# Nanobody substitutions at a helical site on a Campylobacterota nucleotidyltransferase domain protein

A phenylalanine on a helix, with leucines nearby and charged residues around them, marks the site examined here. It belongs to the target, a polymerase beta nucleotidyltransferase domain-containing protein from Campylobacterota. All structures and effects described come from computational prediction, not measurement.

Target sequence: MINKNIIIQELKNIKPLYEKEGIILVGLFGSYAQDKQHQFSDIDIAYKMDYKKFSQKYKDGFSKLLRIDAIKNELTDRFKTRVDLVPDENKKLFDRLLYV

Starting nanobody: QWQLVESGGGLVQAGGSLRLSCTASGRTSNFAGTGWYRQTAGNEREWVAFILASGILGYADSVKGRFTISRDNAKNTVYLQMNSLKPEDTAVYYCARAELIPADASFDYYWGQGTPVTVSS

Predicted structure:
Amino acid sequence: MINKNIIIQELKNIKPLYEKEGIILVGLFGSYAQDKQHQFSDIDIAYKMDYKKFSQKYKDGFSKLLRIDAIKNELTDRFKTRVDLVPDENKKLFDRLLYV
Amino acid sequence: QWQLVESGGGLVQAGGSLRLSCTASGRTSNFAGTGWYRQTAGNEREWVAFILASGILGYADSVKGRFTISRDNAKNTVYLQMNSLKPEDTAVYYCARAELIPADASFDYYWGQGTPVTVSS
Repeated sequence: MINKNIIIQELKNIKPLYEKEGIILVGLFGSYAQDKQHQFSDIDIAYKMDYKKFSQKYKDGFSKLLRIDAIKNELTDRFKTRVDLVPDENKKLFDRLLYV
Repeated sequence: QWQLVESGGGLVQAGGSLRLSCTASGRTSNFAGTGWYRQTAGNEREWVAFILASGILGYADSVKGRFTISRDNAKNTVYLQMNSLKPEDTAVYYCARAELIPADASFDYYWGQGTPVTVSS
């Protein structure tokens, strides 16, 4: 019975780990943020990229997207629920963003 | 042993089309993604397009709208359809396969030998 409070607390705990490589977890949105989730709902997480820091290891678009997809899989394993990572570039699409 | 083999390159006039193929022989795939790169003399390789195992696609801005990446998993082949070719697209095109190295969150890249593409005016 994972809920938004548990997700937010865990995201806060791991946030510094991803910031070291340049991926900033911003917040939770979607059905979990609105308490409307069901057994097949994705956990929707907004993120930002510190481009300079992330580019130190991931030099081109292919390698960057490979790493983002791997982070999605790491979070999916942690929460035992499918995670979707969405860039925070279009904030108008984020209804009820809960910040971490 | 397995290999990545590129084919489909050649000489074409500006405005023309070519279809490149990248086939992985002798191995069932456990790759994170496959990408196309290109290189001109005296320059570093630049990425062109990629397709992730998940099906997510990406293109460099310079080729967006003209190039299309696709795959046929049954043939273990990734394609790059190149339309509206320009002299600036002249390069050796390389296929690369990426595998995740979990220990340090990095990727190993396996490269083909390259297929030359020349676009004349």

Numbering is sequential along each chain rather than by an antibody scheme, and every substitution is in the binder.

At the start, target F62 is surrounded by binder Y37 from the framework, F50 and L52 from CDR2, and A98 and Y109 from CDR3. Binder Y37 also hydrogen-bonds to target D60, while binder F107 lies against target Y58, L66 and R67.

## L52M

L52M leaves predicted affinity about unchanged and is not kept. In CDR2, methionine retains leucine's contacts with target F62, L66 and D69 and adds L65. Packing gained elsewhere may be offset by the loss of CDR3 backbone hydrogen bonds to target K57 and Y58.

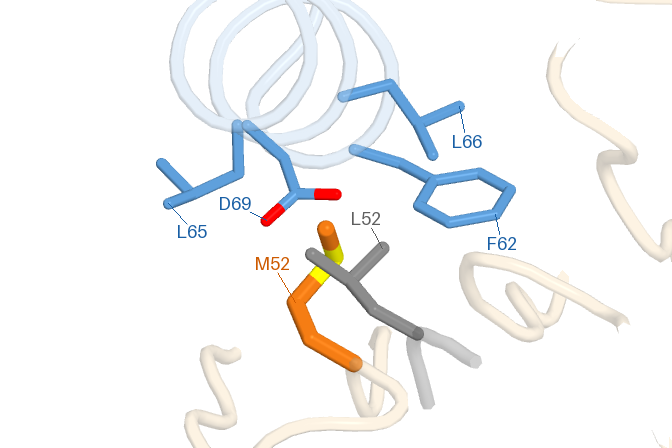
L52M is shown with the old side chain in gray, the new one in orange, and target F62, L65, L66 and D69 in blue. The close-ups each come from a single predicted structure, whose polar contacts are dashed; a bond that most other predictions lack is treated as absent in the text.

## A32S and Y109K

Together, A32S and Y109K are predicted to be harmful. Binder A32 in CDR1 only grazes target L66, whereas binder Y109 rests on target F62. The candidate cannot be placed reliably. A charge replacing a ring beside F62 is a plausible cause, though neither substitution is isolated.

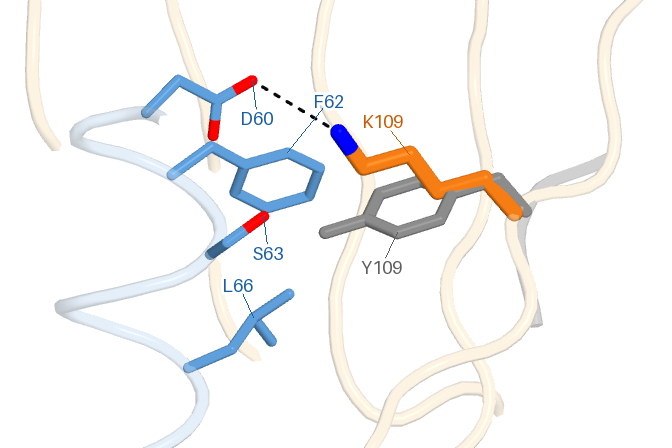
Y109K is shown with target D60, F62, S63 and L66.

## G35L and D104Q

Predicted affinity is lower with G35L and D104Q. Beforehand, G35 in CDR1 brushes target F62, and the backbone of D104 in CDR3 hydrogen-bonds to target K57. No dependable complex emerges afterward, so crowding by the leucine remains a conjecture.

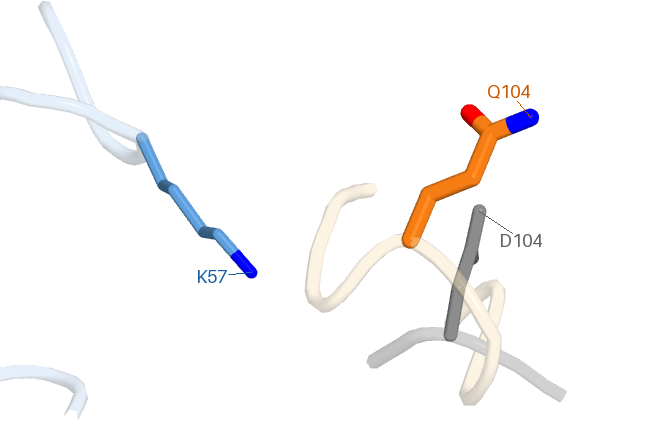
D104Q is shown with target K57.

## G33A

G33A alone lowers predicted affinity. This CDR1 glycine lightly contacts target F62 and L66, and with alanine the binding geometry becomes uncertain. There may be no room for a methyl group, or the loop may need glycine's backbone freedom.

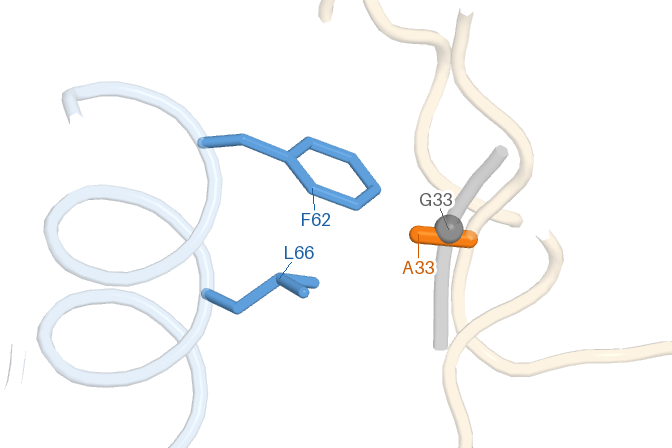
G33A is shown with target F62 and L66.

## L100Y

L100Y is predicted to be helpful, and this candidate becomes the running best. The CDR3 leucine has no consistent partner, whereas tyrosine lies against target A70 and hydrogen-bonds to E74. A ring tipped with a hydroxyl appears to suit this partly polar stretch of helix, outweighing lost backbone hydrogen bonds to target K57 and Y58.

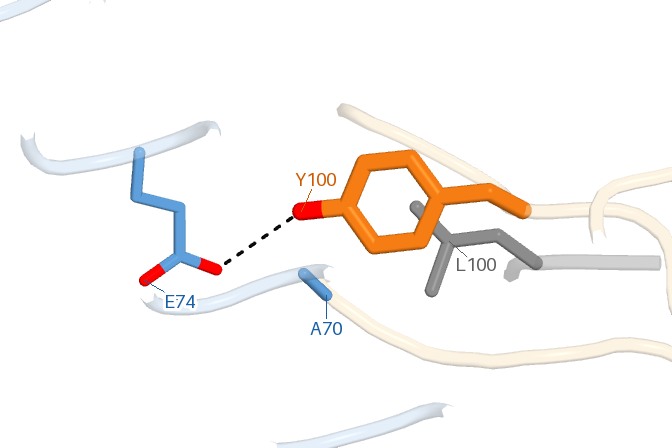
L100Y is shown with target A70 and E74.

## G33R, F107V and Y109I

With G33R, F107V and Y109I, predicted affinity is much lower. In the running best, binder G33 and Y109 adjoin target F62 and L66, and binder F107 covers target L66 and R67. The candidate has no reliable placement, which could reflect the bulky arginine, the removal of both CDR3 rings, or their combination.

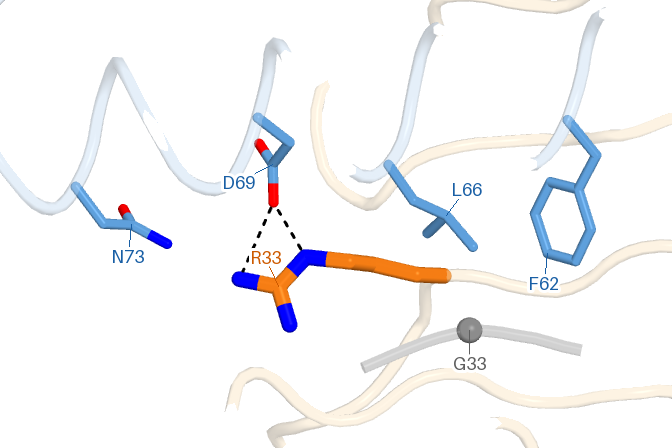
G33R is shown with target F62, L66, D69 and N73.

## L52M and F107L

Pairing L52M with F107L is predicted to be very harmful. Binder L52 contacts target F62, L65, L66 and D69, and binder F107 meets target L66 and R67, but their replacements cannot be located with confidence. Since L52M was harmless in the starting design, suspicion falls on F107L or the pairing in this background.

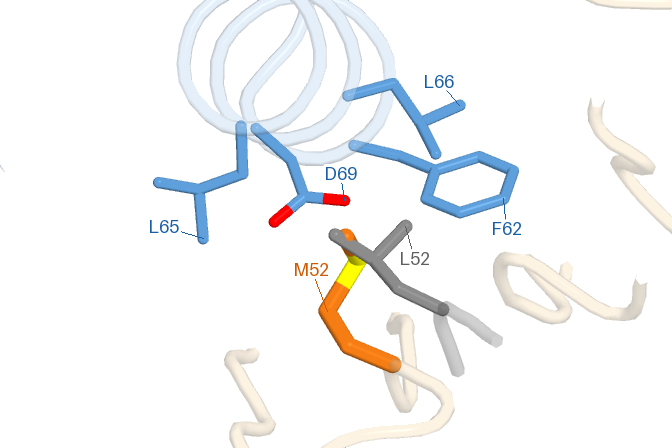
L52M is shown with target F62, L65, L66 and D69.

## F50V, L52M and A103S

Predicted affinity is higher with F50V, L52M and A103S, and all are carried forward. Binder V50 keeps target F62 but gives up G61 and L65. Binder M52 retains target F62, L65 and L66 while leaving D69, and binder I56 now reaches target L65. Position 103 in CDR3 has no regular contact either way. CDR2 may fit the hydrophobic patch better, but no single substitution can be credited.

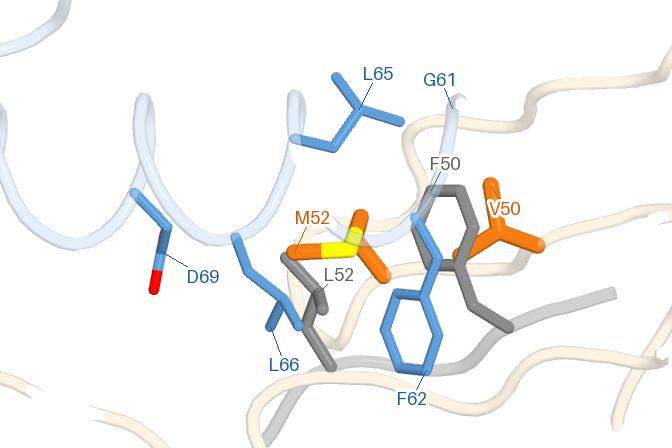
L52M and F50V are shown with target G61, F62, L65, L66 and D69.

## A32Y

A32Y is predicted to be harmful. The CDR1 alanine only skims target L66 and D69, while tyrosine packs against both and hydrogen-bonds to target N73. These added contacts do not explain the decline.

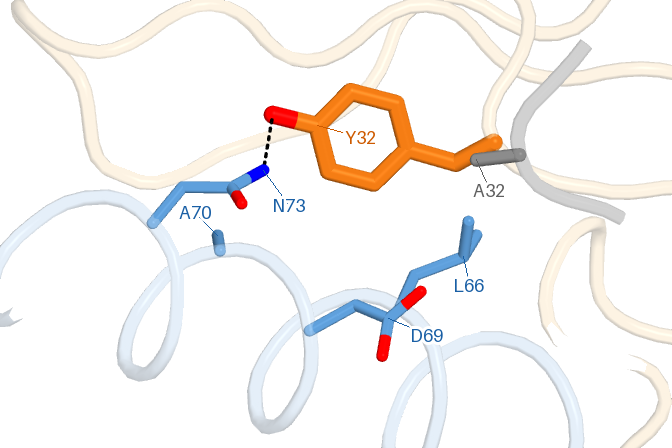
A32Y is shown with target L66, D69, A70 and N73.

## E99K and F107L

E99K and F107L, both in CDR3, raise predicted affinity and enter the running best. Binder L107 contacts target Y58, S63 and L66, where phenylalanine met L66 and A70. Binder K99 grazes target L66, whereas glutamate had no steady partner. Binder Y100 also gains packing and a hydrogen bond with target R67, and binder W47 reaches target F62. Given the earlier loss involving F107L, its effect probably depends on its neighbors.

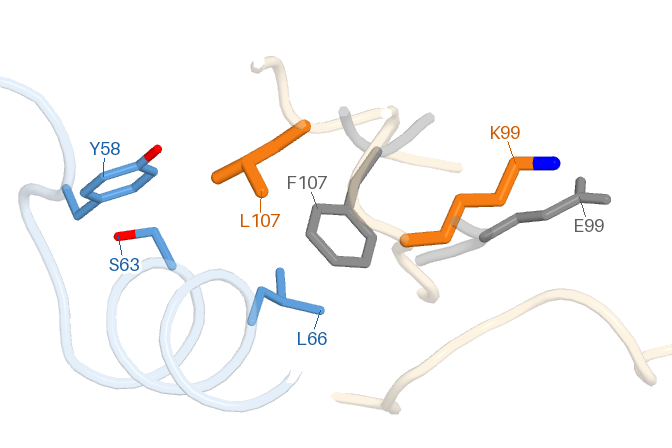
F107L and E99K are shown with target Y58, S63 and L66, the old binder laid onto the new pose.

## V50W and A98Y

Predicted affinity falls sharply with V50W and A98Y. Both original side chains touch target F62, and binder A98 also meets target L66. The candidate yields no trustworthy complex, perhaps because the large rings fill the space that F62 needs.

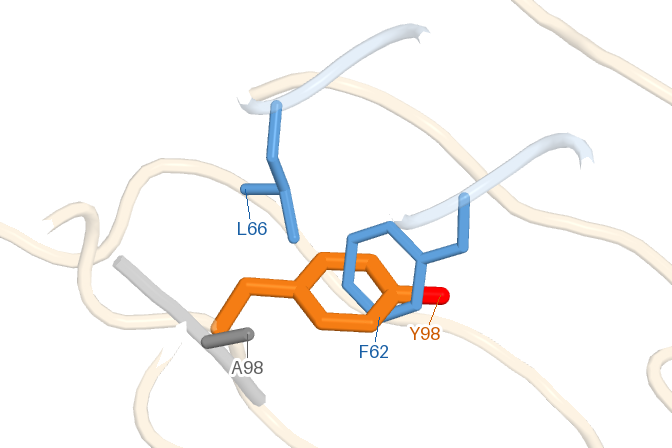
A98Y is shown with target F62 and L66, the variant laid onto the earlier design's pose.

## V50F and A105P

V50F with A105P is predicted to be very harmful. Binder F50 regains target G61 and L65. In CDR3, P105 loses alanine's backbone hydrogen bond to target K57 and only brushes Y58 and R67. Binder A98 also parts from target F62, and binder Y100 from target R67, suggesting that one or both substitutions displace CDR3.

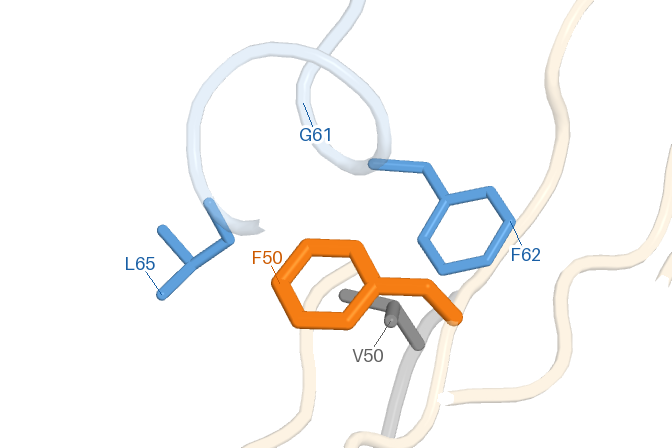
V50F is shown with target G61, F62 and L65.

## V50I and A96Y

Combining V50I and A96Y gives much lower predicted affinity. Binder V50 sits against target F62, which A96 at the base of CDR3 just reaches. The new arrangement is uncertain, but added bulk around F62 is again a reasonable suspect.

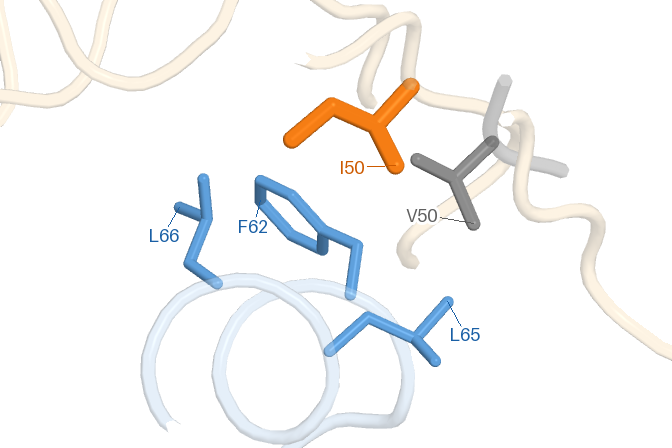
V50I is shown with target F62, L65 and L66.

## A105P, L107F and Y109F

Predicted affinity is lower for A105P, L107F and Y109F. Binder F109 preserves contact with target F62 and L66, but binder F107 trades target Y58 and S63 for A70. The hydrogen bonds from binder A105 to target K57 and from binder Y100 to target R67 disappear, which may account for the decline.

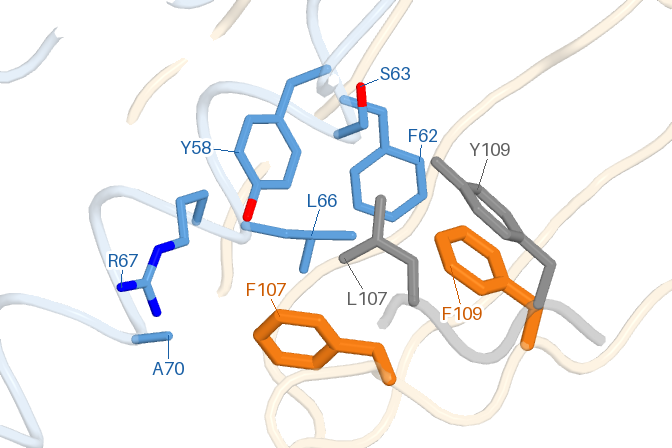
L107F and Y109F are shown with target Y58, F62, S63, L66, R67 and A70.

## T34P and Y100R

The prediction for T34P and Y100R is a large loss of affinity. In the running best, T34 in CDR1 grazes target F62, and binder Y100 engages target R67 and A70. The candidate cannot be positioned confidently. Proline may distort CDR1, and arginine may be repelled by target R67.

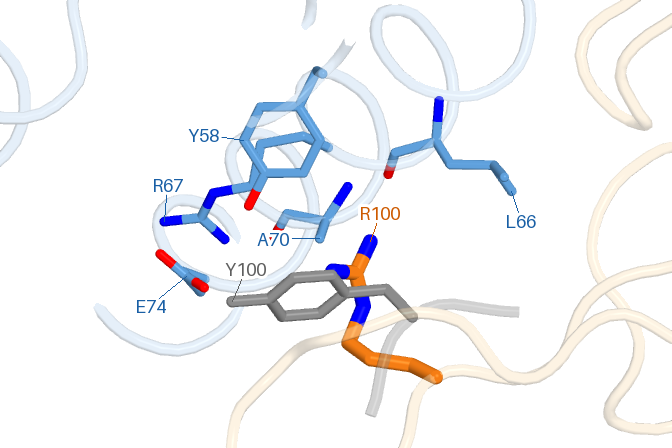
Y100R is shown with target Y58, L66, R67, A70 and E74, the variant laid onto the earlier design's pose.

## L57I

L57I is predicted to be harmless but is not adopted. Neither side chain at this CDR2 position makes lasting contact with the target, consistent with a neutral exchange.

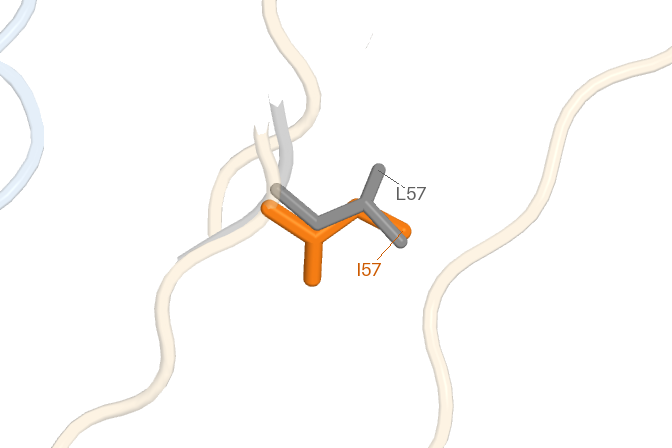
L57I is shown, with no target residue close enough to draw.

## S29P

With S29P, predicted affinity is about the same, and the running best stands. This CDR1 position lacks a regular target partner before and after, and the loop seems to tolerate proline here.

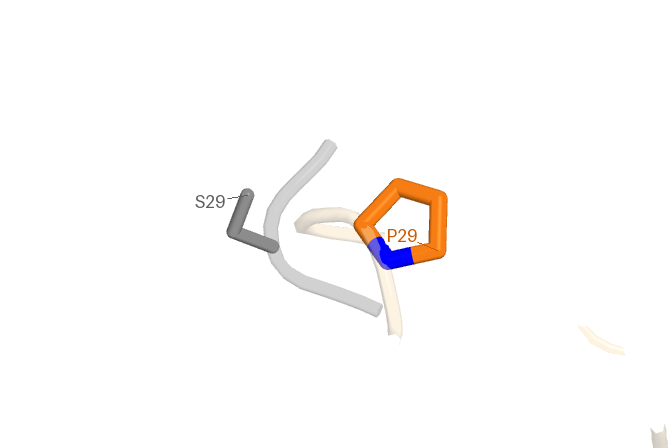
S29P is shown, with no target residue within drawing range.

## G58N

G58N makes little difference to predicted affinity and is not retained. The CDR2 glycine has no stable contact, and asparagine only skims target G61 and L65, apparently too lightly to matter.

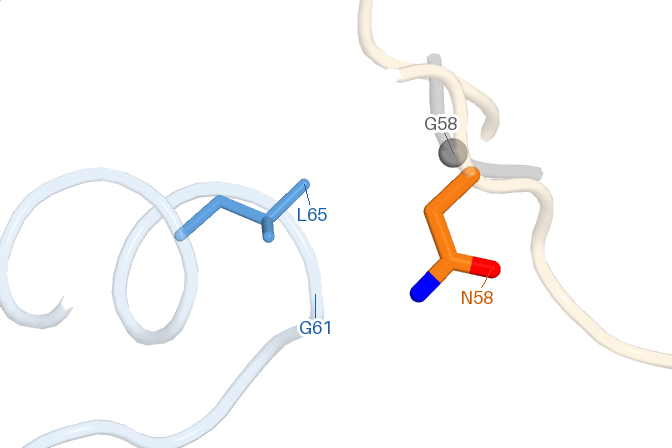
G58N is shown with target G61 and L65.

## G33K

G33K is predicted to be very harmful. Replacing the CDR1 glycine beside target F62 and L66 leaves no reliable complex. As with alanine and arginine, crowding or backbone strain may be responsible, and a charge would suit this nonpolar surface poorly.

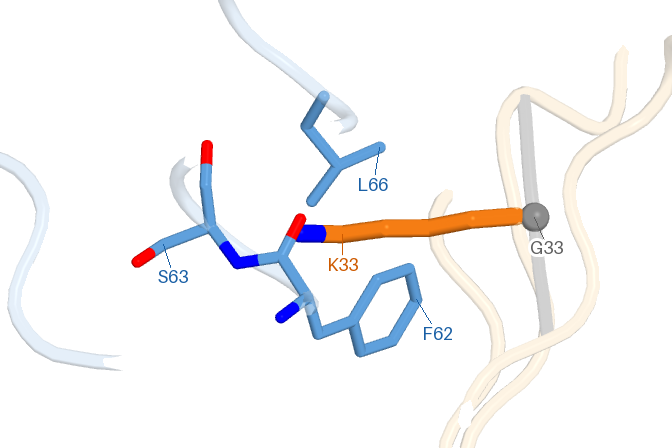
G33K is shown with target F62, S63 and L66, the variant laid onto the earlier design's pose.

## The final design and what the target favors

The overall best carries F50V, L52M, E99K, L100Y, A103S and F107L. Its predicted affinity is much higher than that of the starting nanobody, and its interface is modelled with confidence.

Final sequence: QWQLVESGGGLVQAGGSLRLSCTASGRTSNFAGTGWYRQTAGNEREWVAVIMASGILGYADSVKGRFTISRDNAKNTVYLQMNSLKPEDTAVYYCARAKYIPSDASLDYYWGQGTPVTVSS

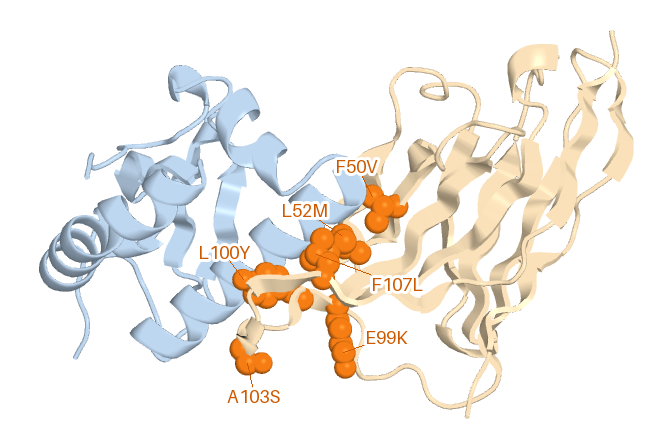
The whole final complex is shown with the target in pale blue, the binder in pale orange, and side chains that differ from the start as orange spheres.

The predictions favor a close, largely nonpolar enclosure for target F62, L65 and L66. The binder supplies it with aromatic Y37, W47 and Y109, compact V50 and A98, and longer hydrophobic M52 and I56. Leucine at binder position 107 extends the packing to target Y58 and S63, although its only gain comes alongside E99K.

Around this core, the predictions favor hydrogen bonds from binder Y37 to target D60, from the backbone of binder A105 to target K57, and from binder Y100 to target R67. L100Y is the only substitution predicted to help on its own.

They also favor keeping glycine at binder position 33 and avoiding tyrosine at 32, despite its extra contacts. Evidence from combined substitutions, which is less certain, argues against added bulk at binder positions 35, 50, 96 and 98, positive charge at 100 or 109, and proline at 34 or 105.